User: The target is a bacterial CoA-binding protein. What is its binding site like?

Target sequence: MTFQNPDDAALRALLERSRRIAIVGASPRPERPSHGVMAYLQGCGYRCIPVRPPGGEEILGERSVASLRDLDAPPDIVDVFRAPEHVPAVVEEAIAAGAPAIWLQEGVVHPEAAERARAAGLTVVMDLCILRVHRRLCGGASPA

Starting minibinder, 76 residues: GRKLSEEEKEELKKRVEEIFEKYGPENAFENPEAREAIFRIMKELAESDEEDENYDYSPPNEDYILEWYKYYQKQQ

Co-folded model of the target and the binder:
């Protein structure tokens, strides 16, 4: 059985209803993909919370936290830039945080962890860049 | 891993800026040689800190590179 991403209608609906996005593996370096993706999402009106140990460092004006467990409210999407070997742990943290969706960025592929998240009831997106999907489906518009 | 000096990083950023100025950001990725140069340089810039690769793993793509270019221009 092969993992399949949600269709465009489901992806668009997810992006339009979401407001808080946790950026797991966020980087303070402008040259890293997570930095550009976070900047894009902020420009669209999303509240982005960077997740990067040890926490406390400011990234694009937001104070980072060390773990999803340190968030004060469930994120709507857990957006994951971590290397695939770390994805199983992030999935467990996302489940525990009450996130309804997990988004594994382009290049972040872990089918077993994706199935674990799906079986726990999360919407799972894998191997897609949230910035590119948003630009394509929402035209850079702010969520409603 | 290899660490770039701030001077080396700035030189690489200038090279990417020159490519975008020559072709325009909307057209640079349509030119194969420009595309290759942009991706190679941005990858080198991103990977100059090996620790960060473990946290921010994703490969370059056109759209985040354009976000970087907008950010870089604002810092000028």
């Amino acid at each position: 059985m092969t993992f399949q991403n949600p269709d465009d209608a489901a992806l668009r609906a997810l992006l339009e209803r979401s407001r808080r996005i946790a950026i797991v593996g966020a980087s303070p370096r402008p040259e890293r993909p997570s930095h550009g993706v976070m900047a894009y999402l902020q420009g669209c009106g999303y509240r982005c919370i960077p997740v990067r140990p040890p926490g406390g460092e400011e990234i694009l004006g937001e104070r980072s936290v060390a773990s999803l467990r340190d968030l004060d409210a469930p994120p709507d999407i857990v957006d994951v830039f971590r290397a695939p070997e770390h994805v199983p742990a992030v999935v467990e943290e996302a489940i525990a945080a009450g996130a309804p969706a997990i988004w594994l960025q382009e290049g972040v592929v872990h089918p077993e962890a994706a199935e674990r998240a799906r079986a726990a009831g999360l919407t799972v997106v894998m191997d897609l860049c949230i910035l590119r999907v948003h630009r394509r489906l929402c035209g850079g518009a702010s969520p409603a | 891993g290899r660490k770039l000096s701030e001077e080396e990083k700035e030189e690489l950023k200038k090279r990417v800026e020159e490519i975008f100025e020559k072709y325009g950001p909307e057209n640079a990725f349509e030119n194969p040689e420009a595309r290759e140069a942009i991706f190679r340089i941005m990858k080198e810039l991103a990977e100059s800190d090996e620790e960060d690769e473990n946290y921010d793993y994703s490969p370059p793509n056109e759209d985040y590179i354009l976000e970087w270019y907008k950010y870089y221009q604002k810092q000028q």

Expert: The site is mostly loops and helices, with arginines among prolines, glycines and aromatic side chains. Every structure and outcome here is a prediction from a modeled interface, not a measurement. Each design modifies the incumbent, the best binder so far.

User: What do Tyr55Phe and Glu67Asp do?

Expert: The design ranks far worse, and cannot be placed reliably. Binder residue 55 sheds a hydroxyl where it lay against target Arg52, Pro53 and Arg82, while residue 67 shortens beside target Gly36 and Tyr40. Either could be responsible.

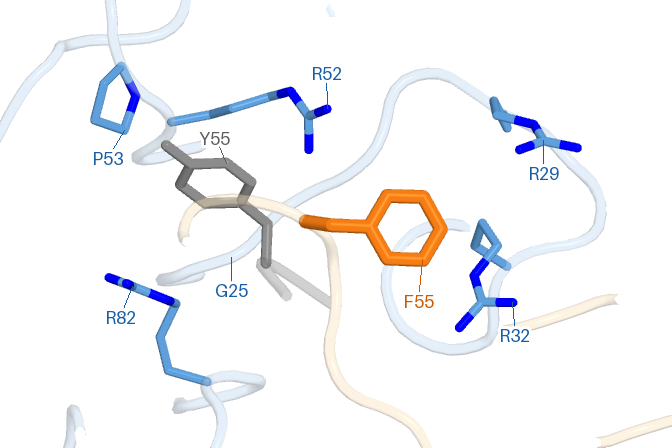
Tyr55Phe near target Pro53 and Arg82, with the old side chain gray, the new orange and target residues blue. Only one of the repeated predictions is pictured each time, with dashes for its possible hydrogen bonds; the text follows the consensus of the predictions, so the two can differ.

User: And Ser58Gly with Glu67Met?

Expert: The pair is predicted to be neutral. Glycine gives up the binder loop's hydrogen bond to the target's Glu106 backbone. Methionine, in helix 4, keeps target Gly36 and Tyr40 and adds Ala39, so residue 67 may not need a charge.

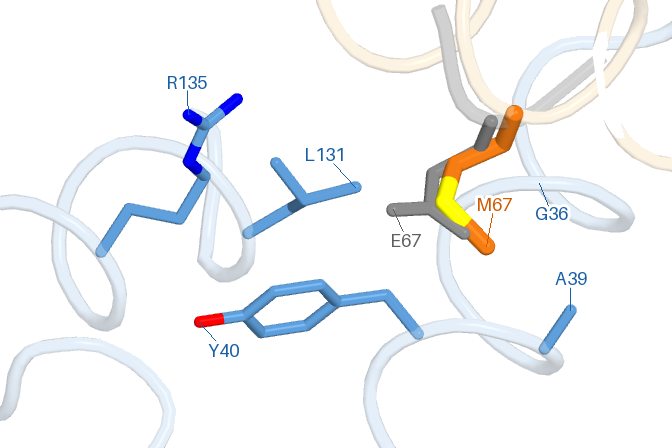
Glu67Met beside target Gly36, Ala39 and Tyr40.

User: How about Leu66Lys with Glu67Ile?

Expert: This ranks worse. Binder residue 66 makes no lasting contact in either form, and isoleucine still meets target Gly36 and Tyr40. Binder Asp63 loses its packing against target Arg132, but the cause is unclear.

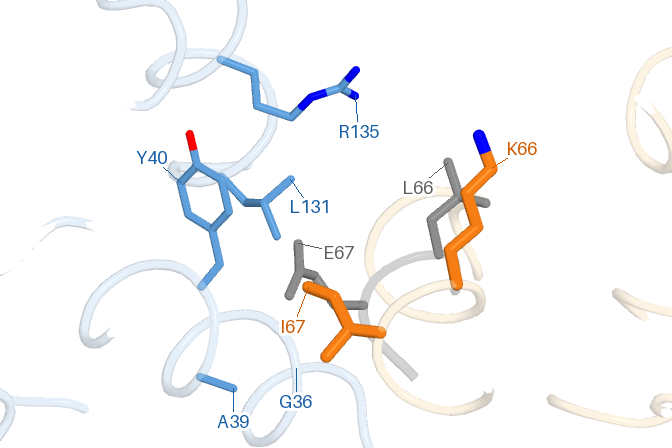
Glu67Ile and Leu66Lys with target Gly36 and Tyr40.

User: Leu45Met and Asn61Asp?

Expert: By the model, binding is less likely. Methionine, in helix 2, loses leucine's contact with target Glu31. Aspartate forms a salt bridge with target Arg132, but replaces a hydrogen bond to target Glu106 with a probably repulsive pairing of negative charges.

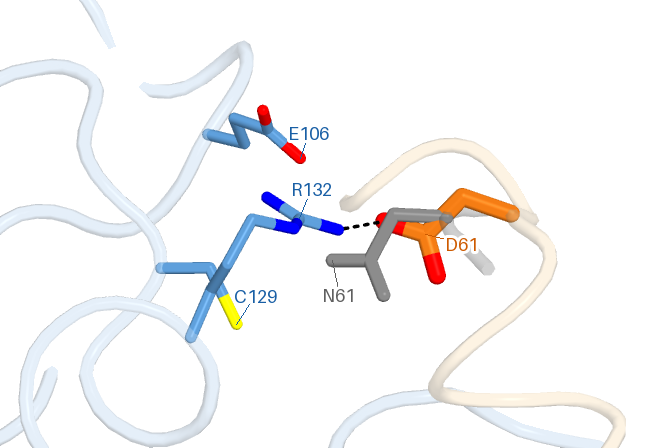
Asn61Asp near target Glu106 and Arg132.

User: What about Asp52Ser with Glu62Gln?

Expert: They are predicted to be deleterious. Binder Asp52, in helix 3, forms salt bridges with target Arg29 and Arg52 and a hydrogen bond with Ser27; serine keeps none. That seems the likelier cause, since binder Glu62 only grazes the target.

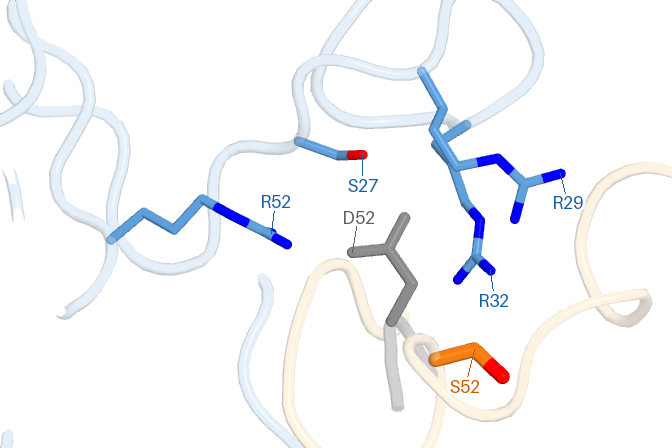
Asp52Ser among target Ser27, Arg29 and Arg52.

User: And Asn54Asp with Asp56Asn?

Expert: This ranks better and becomes the incumbent. Binder residue 54 keeps its backbone hydrogen bond to target Arg82 but loses one to His86. Residue 56 exchanges its links to target Arg32 and Ser34 for a backbone pairing with Phe81. These contacts do not readily explain the gain.

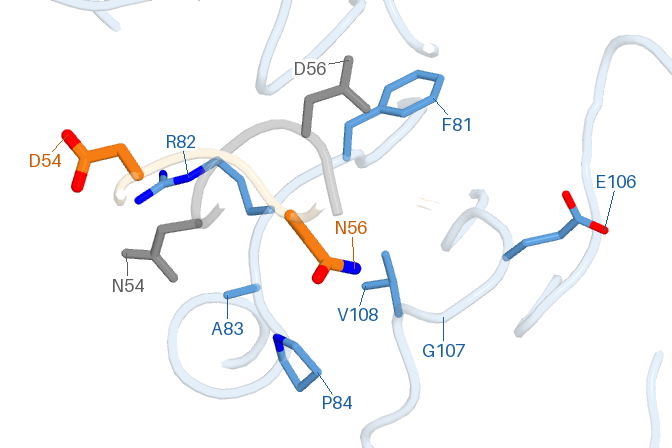
Asp56Asn and Asn54Asp near target Phe81 and Arg82, with the old binder laid onto the new pose.

User: What does Trp68Asn do?

Expert: The model makes binding far less likely and finds no dependable placement. Tryptophan, in helix 4, rests against target Pro30 and Glu31, and small, polar asparagine presumably cannot replace that broad surface.

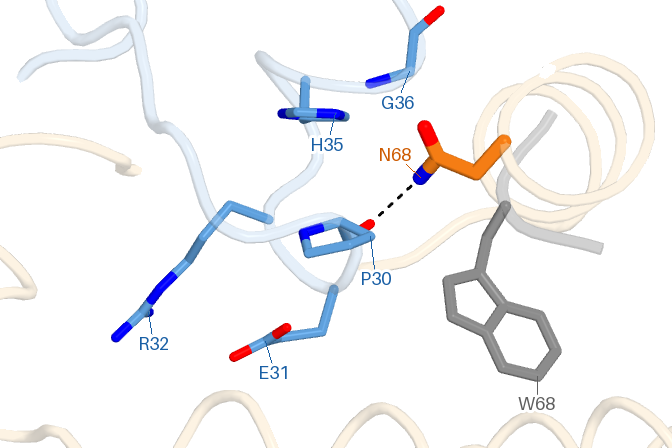
Trp68Asn beside target Pro30 and Glu31.

User: Tyr64Asn with Tyr71Glu?

Expert: The ranking hardly moves, so the incumbent stays. In helix 4, Asn64 still touches target Pro33, while Glu71 keeps target Pro30 and now hydrogen-bonds to His35. Neither ring appears essential.

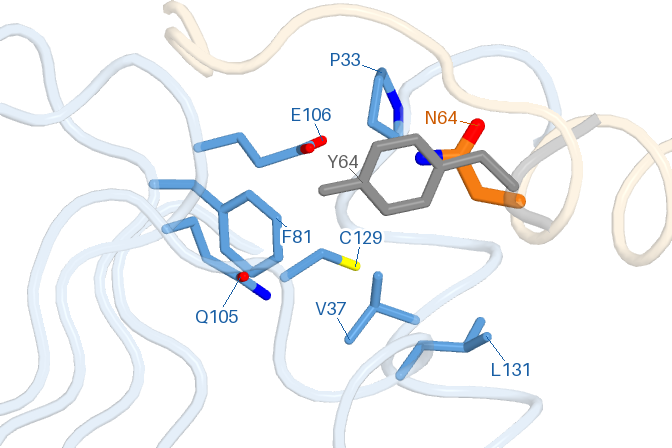
Tyr64Asn near target Pro33 and Val37.

User: And Tyr64Leu with Trp68Ser?

Expert: That design ranks worse. Leucine keeps target Pro33 and adds Cys129, but the binder shifts, and serine meets target Pro33 and Gly36 instead of Pro30 and Glu31. Given Trp68Asn, the missing tryptophan is the likelier cause.

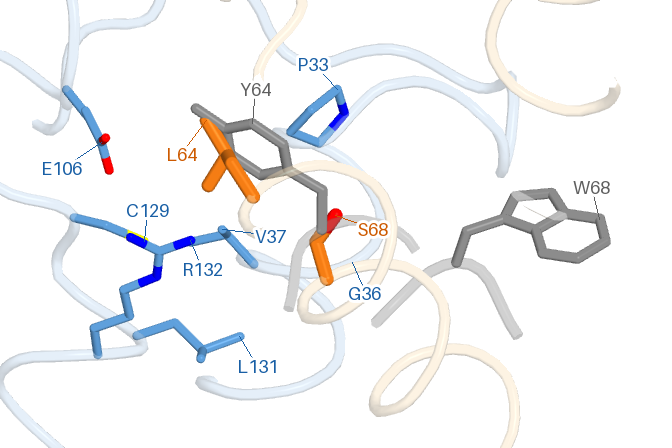
Tyr64Leu and Trp68Ser near target Pro33, Gly36 and Cys129, with the old binder laid onto the new pose.

User: How do Asp54Trp and Asn61Tyr fare?

Expert: The prediction is deleterious. Tryptophan lies against target Gly25, Pro53 and Arg82, and tyrosine against target Glu106, but the hydrogen bonds to Arg82 and Glu106 disappear. Added bulk may not repay those polar contacts.

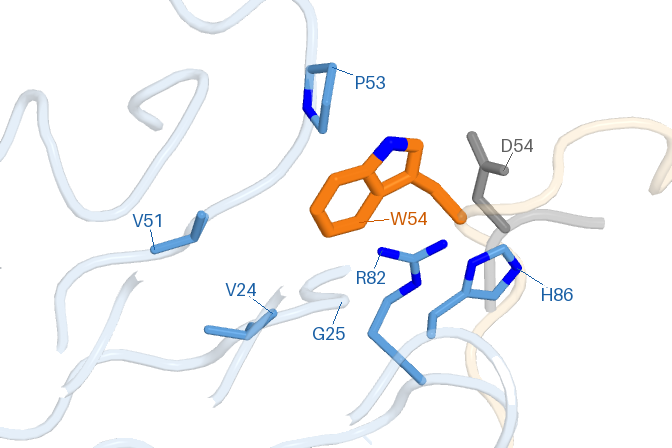
Asp54Trp among target Gly25, Pro53 and Arg82.

User: Asp54Ala with Glu62Arg?

Expert: It ranks about level and is not kept. Alanine retains the backbone bond to target Arg82 and adds contacts with Ala83 and His86, while arginine finds no stable partner. Binder residue 54 apparently needs no acid.

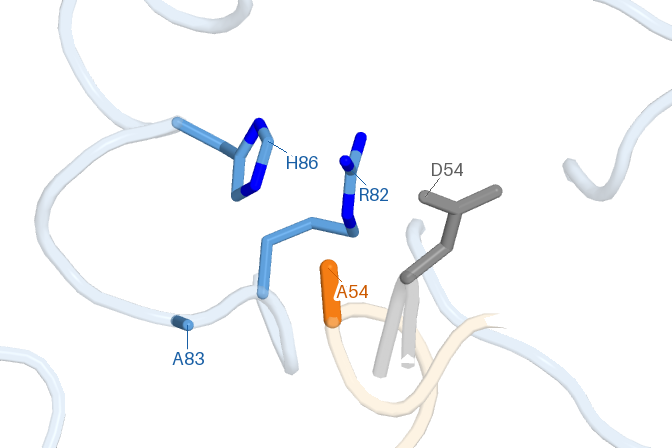
Asp54Ala beside target Arg82, Ala83 and His86.

User: What about Ser48Thr with Glu67Asp?

Expert: Binding is far less likely, by the model, and no credible complex emerges. In the incumbent, Ser48 hydrogen-bonds to target Arg29. Both designs containing Glu67Asp fare badly, suggesting aspartate fits poorly against target Gly36 and Tyr40, though neither isolates it.

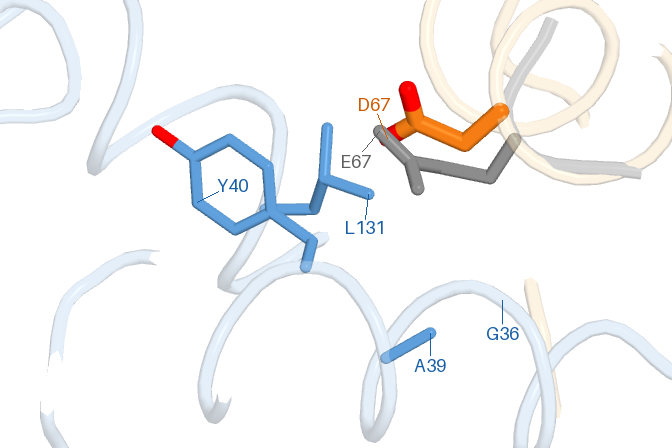
Glu67Asp near target Gly36 and Tyr40, with the variant laid onto the earlier design's pose.

User: And Asp54Lys with Asn56Tyr?

Expert: The pair is predicted to be beneficial, and both carry forward. Backbone bonds to target Arg82 and Phe81 persist. Tyrosine also spreads across target Arg82, Ala83, Pro84, Gly107 and Val108, hydrogen-bonding to the Gly107 backbone. That coverage plausibly helps, though lysine's share cannot be separated.

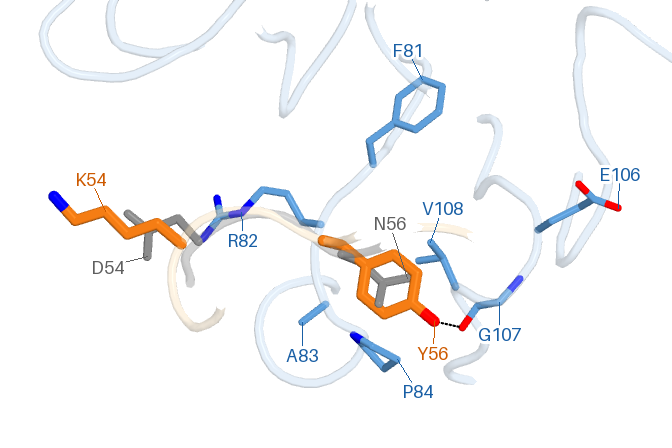
Asn56Tyr and Asp54Lys near target Arg82, Pro84 and Gly107.

User: What does Ser58Lys do?

Expert: It ranks worse. Serine touches target Pro33 and hydrogen-bonds to the Glu106 backbone, whereas lysine meets only Gly107. Binder Pro59 also loses target Glu106, suggesting a long side chain unsettles this loop.

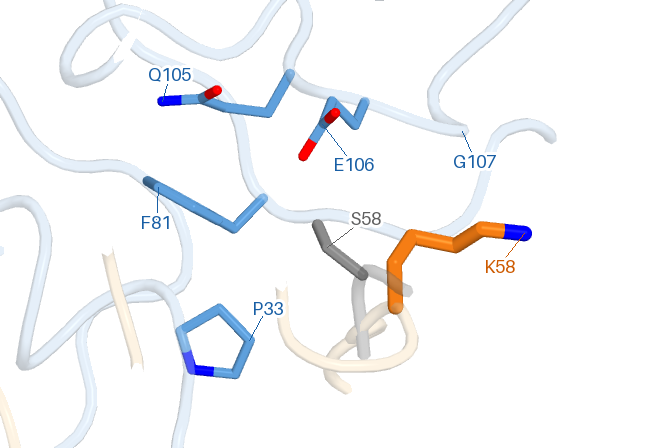
Ser58Lys near target Pro33, Glu106 and Gly107.

User: And Tyr64Val?

Expert: The model rates it more likely to bind, making it the incumbent. Valine keeps the contact with target Pro33, while binder Ser58 gains target Phe81 and binder Glu67 forms a salt bridge with target Arg135. A compact nonpolar residue may let its neighbors settle closer.

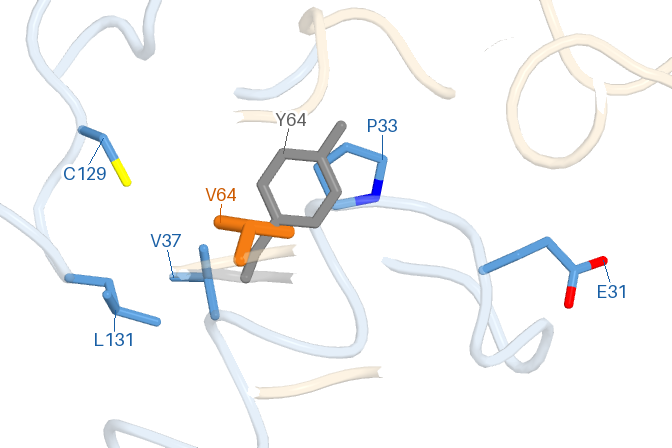
Tyr64Val near target Pro33, Val37 and Leu131.

User: Ala46Leu with Ser58Lys?

Expert: Together they are predicted to be deleterious. Leucine adds packing against target Arg32 and Pro33, but binder Leu45 loses target Arg29 and Glu31. Lysine, already unfavorable alone, forfeits serine's contacts with target Phe81 and Glu106.

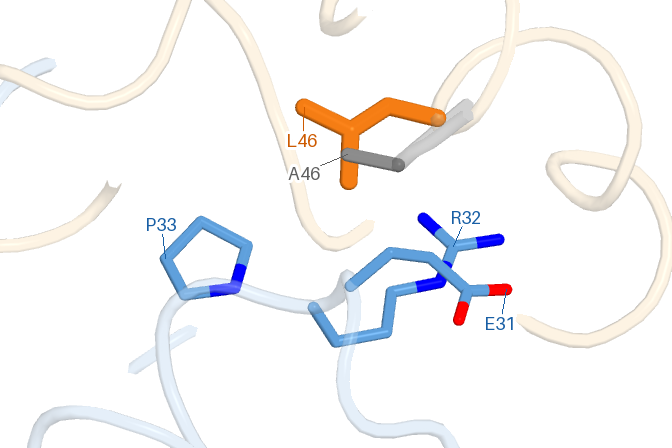
Ala46Leu beside target Glu31, Arg32 and Pro33.

User: How about Ser58Ile with Glu67Trp?

Expert: This ranks worse than the incumbent. Isoleucine keeps target Phe81 but lacks a hydroxyl for the Glu106 backbone. Tryptophan keeps target Tyr40 but loses Gly36 and the Arg135 salt bridge. Either polar loss could matter.

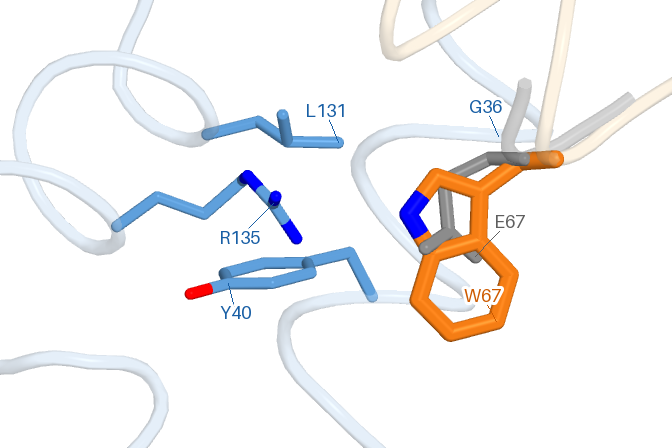
Glu67Trp near target Gly36, Tyr40 and Arg135.

User: And Asp63Glu with Tyr71Met?

Expert: Binding becomes less likely in the model. Binder Asp63 forms salt bridges with target Arg132 and Arg135, while the longer glutamate bridges only to Arg132. Methionine retains target His35 but loses the ring's contacts with Pro30 and Leu60.

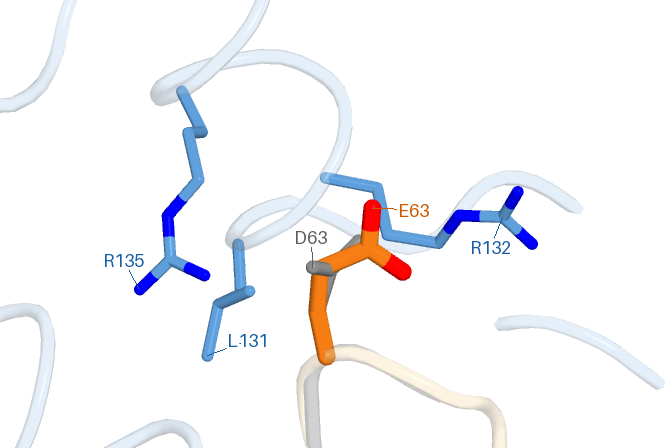
Asp63Glu beside target Leu131, Arg132 and Arg135.

User: Which design is best overall?

Expert: The one carrying Asn54Lys, Asp56Tyr and Tyr64Val, which ranks far better than the start. In its modeled complex, Tyr56 lies against target Arg32 and Pro33, while binder Tyr57 occupies the patch around target Pro84, so Tyr56's exact role is uncertain.

Its sequence: GRKLSEEEKEELKKRVEEIFEKYGPENAFENPEAREAIFRIMKELAESDEEDEKYYYSPPNEDVILEWYKYYQKQQ

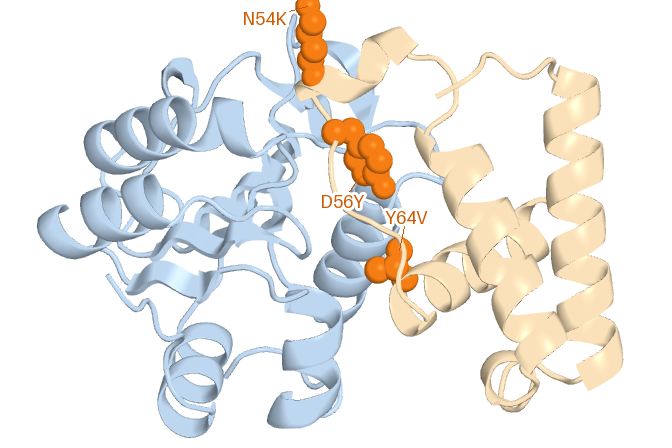
The final complex, target pale blue and binder pale orange, with side chains that differ from the start as orange spheres.

User: What does this target want from a binder?

Expert: The predictions favor a broad aromatic at binder position 68 against target Pro30 and Glu31, a small residue such as serine at 58 by target Glu106, and compact valine at 64 against target Pro33. Single substitutions support each of these.

Less directly, they favor aspartates at binder positions 52 and 63 facing target arginines, asparagine at 61 for hydrogen bonding, and tyrosine at 56 alongside the untested Tyr57. Binder position 67 seems to suit a long, flexible side chain such as glutamate, while 54 bonds through its backbone and accepts either charge.

They argue against shrinking binder Trp68, enlarging Ser58, placing aspartate at 67, or trading hydrogen bonds and salt bridges for bulk alone.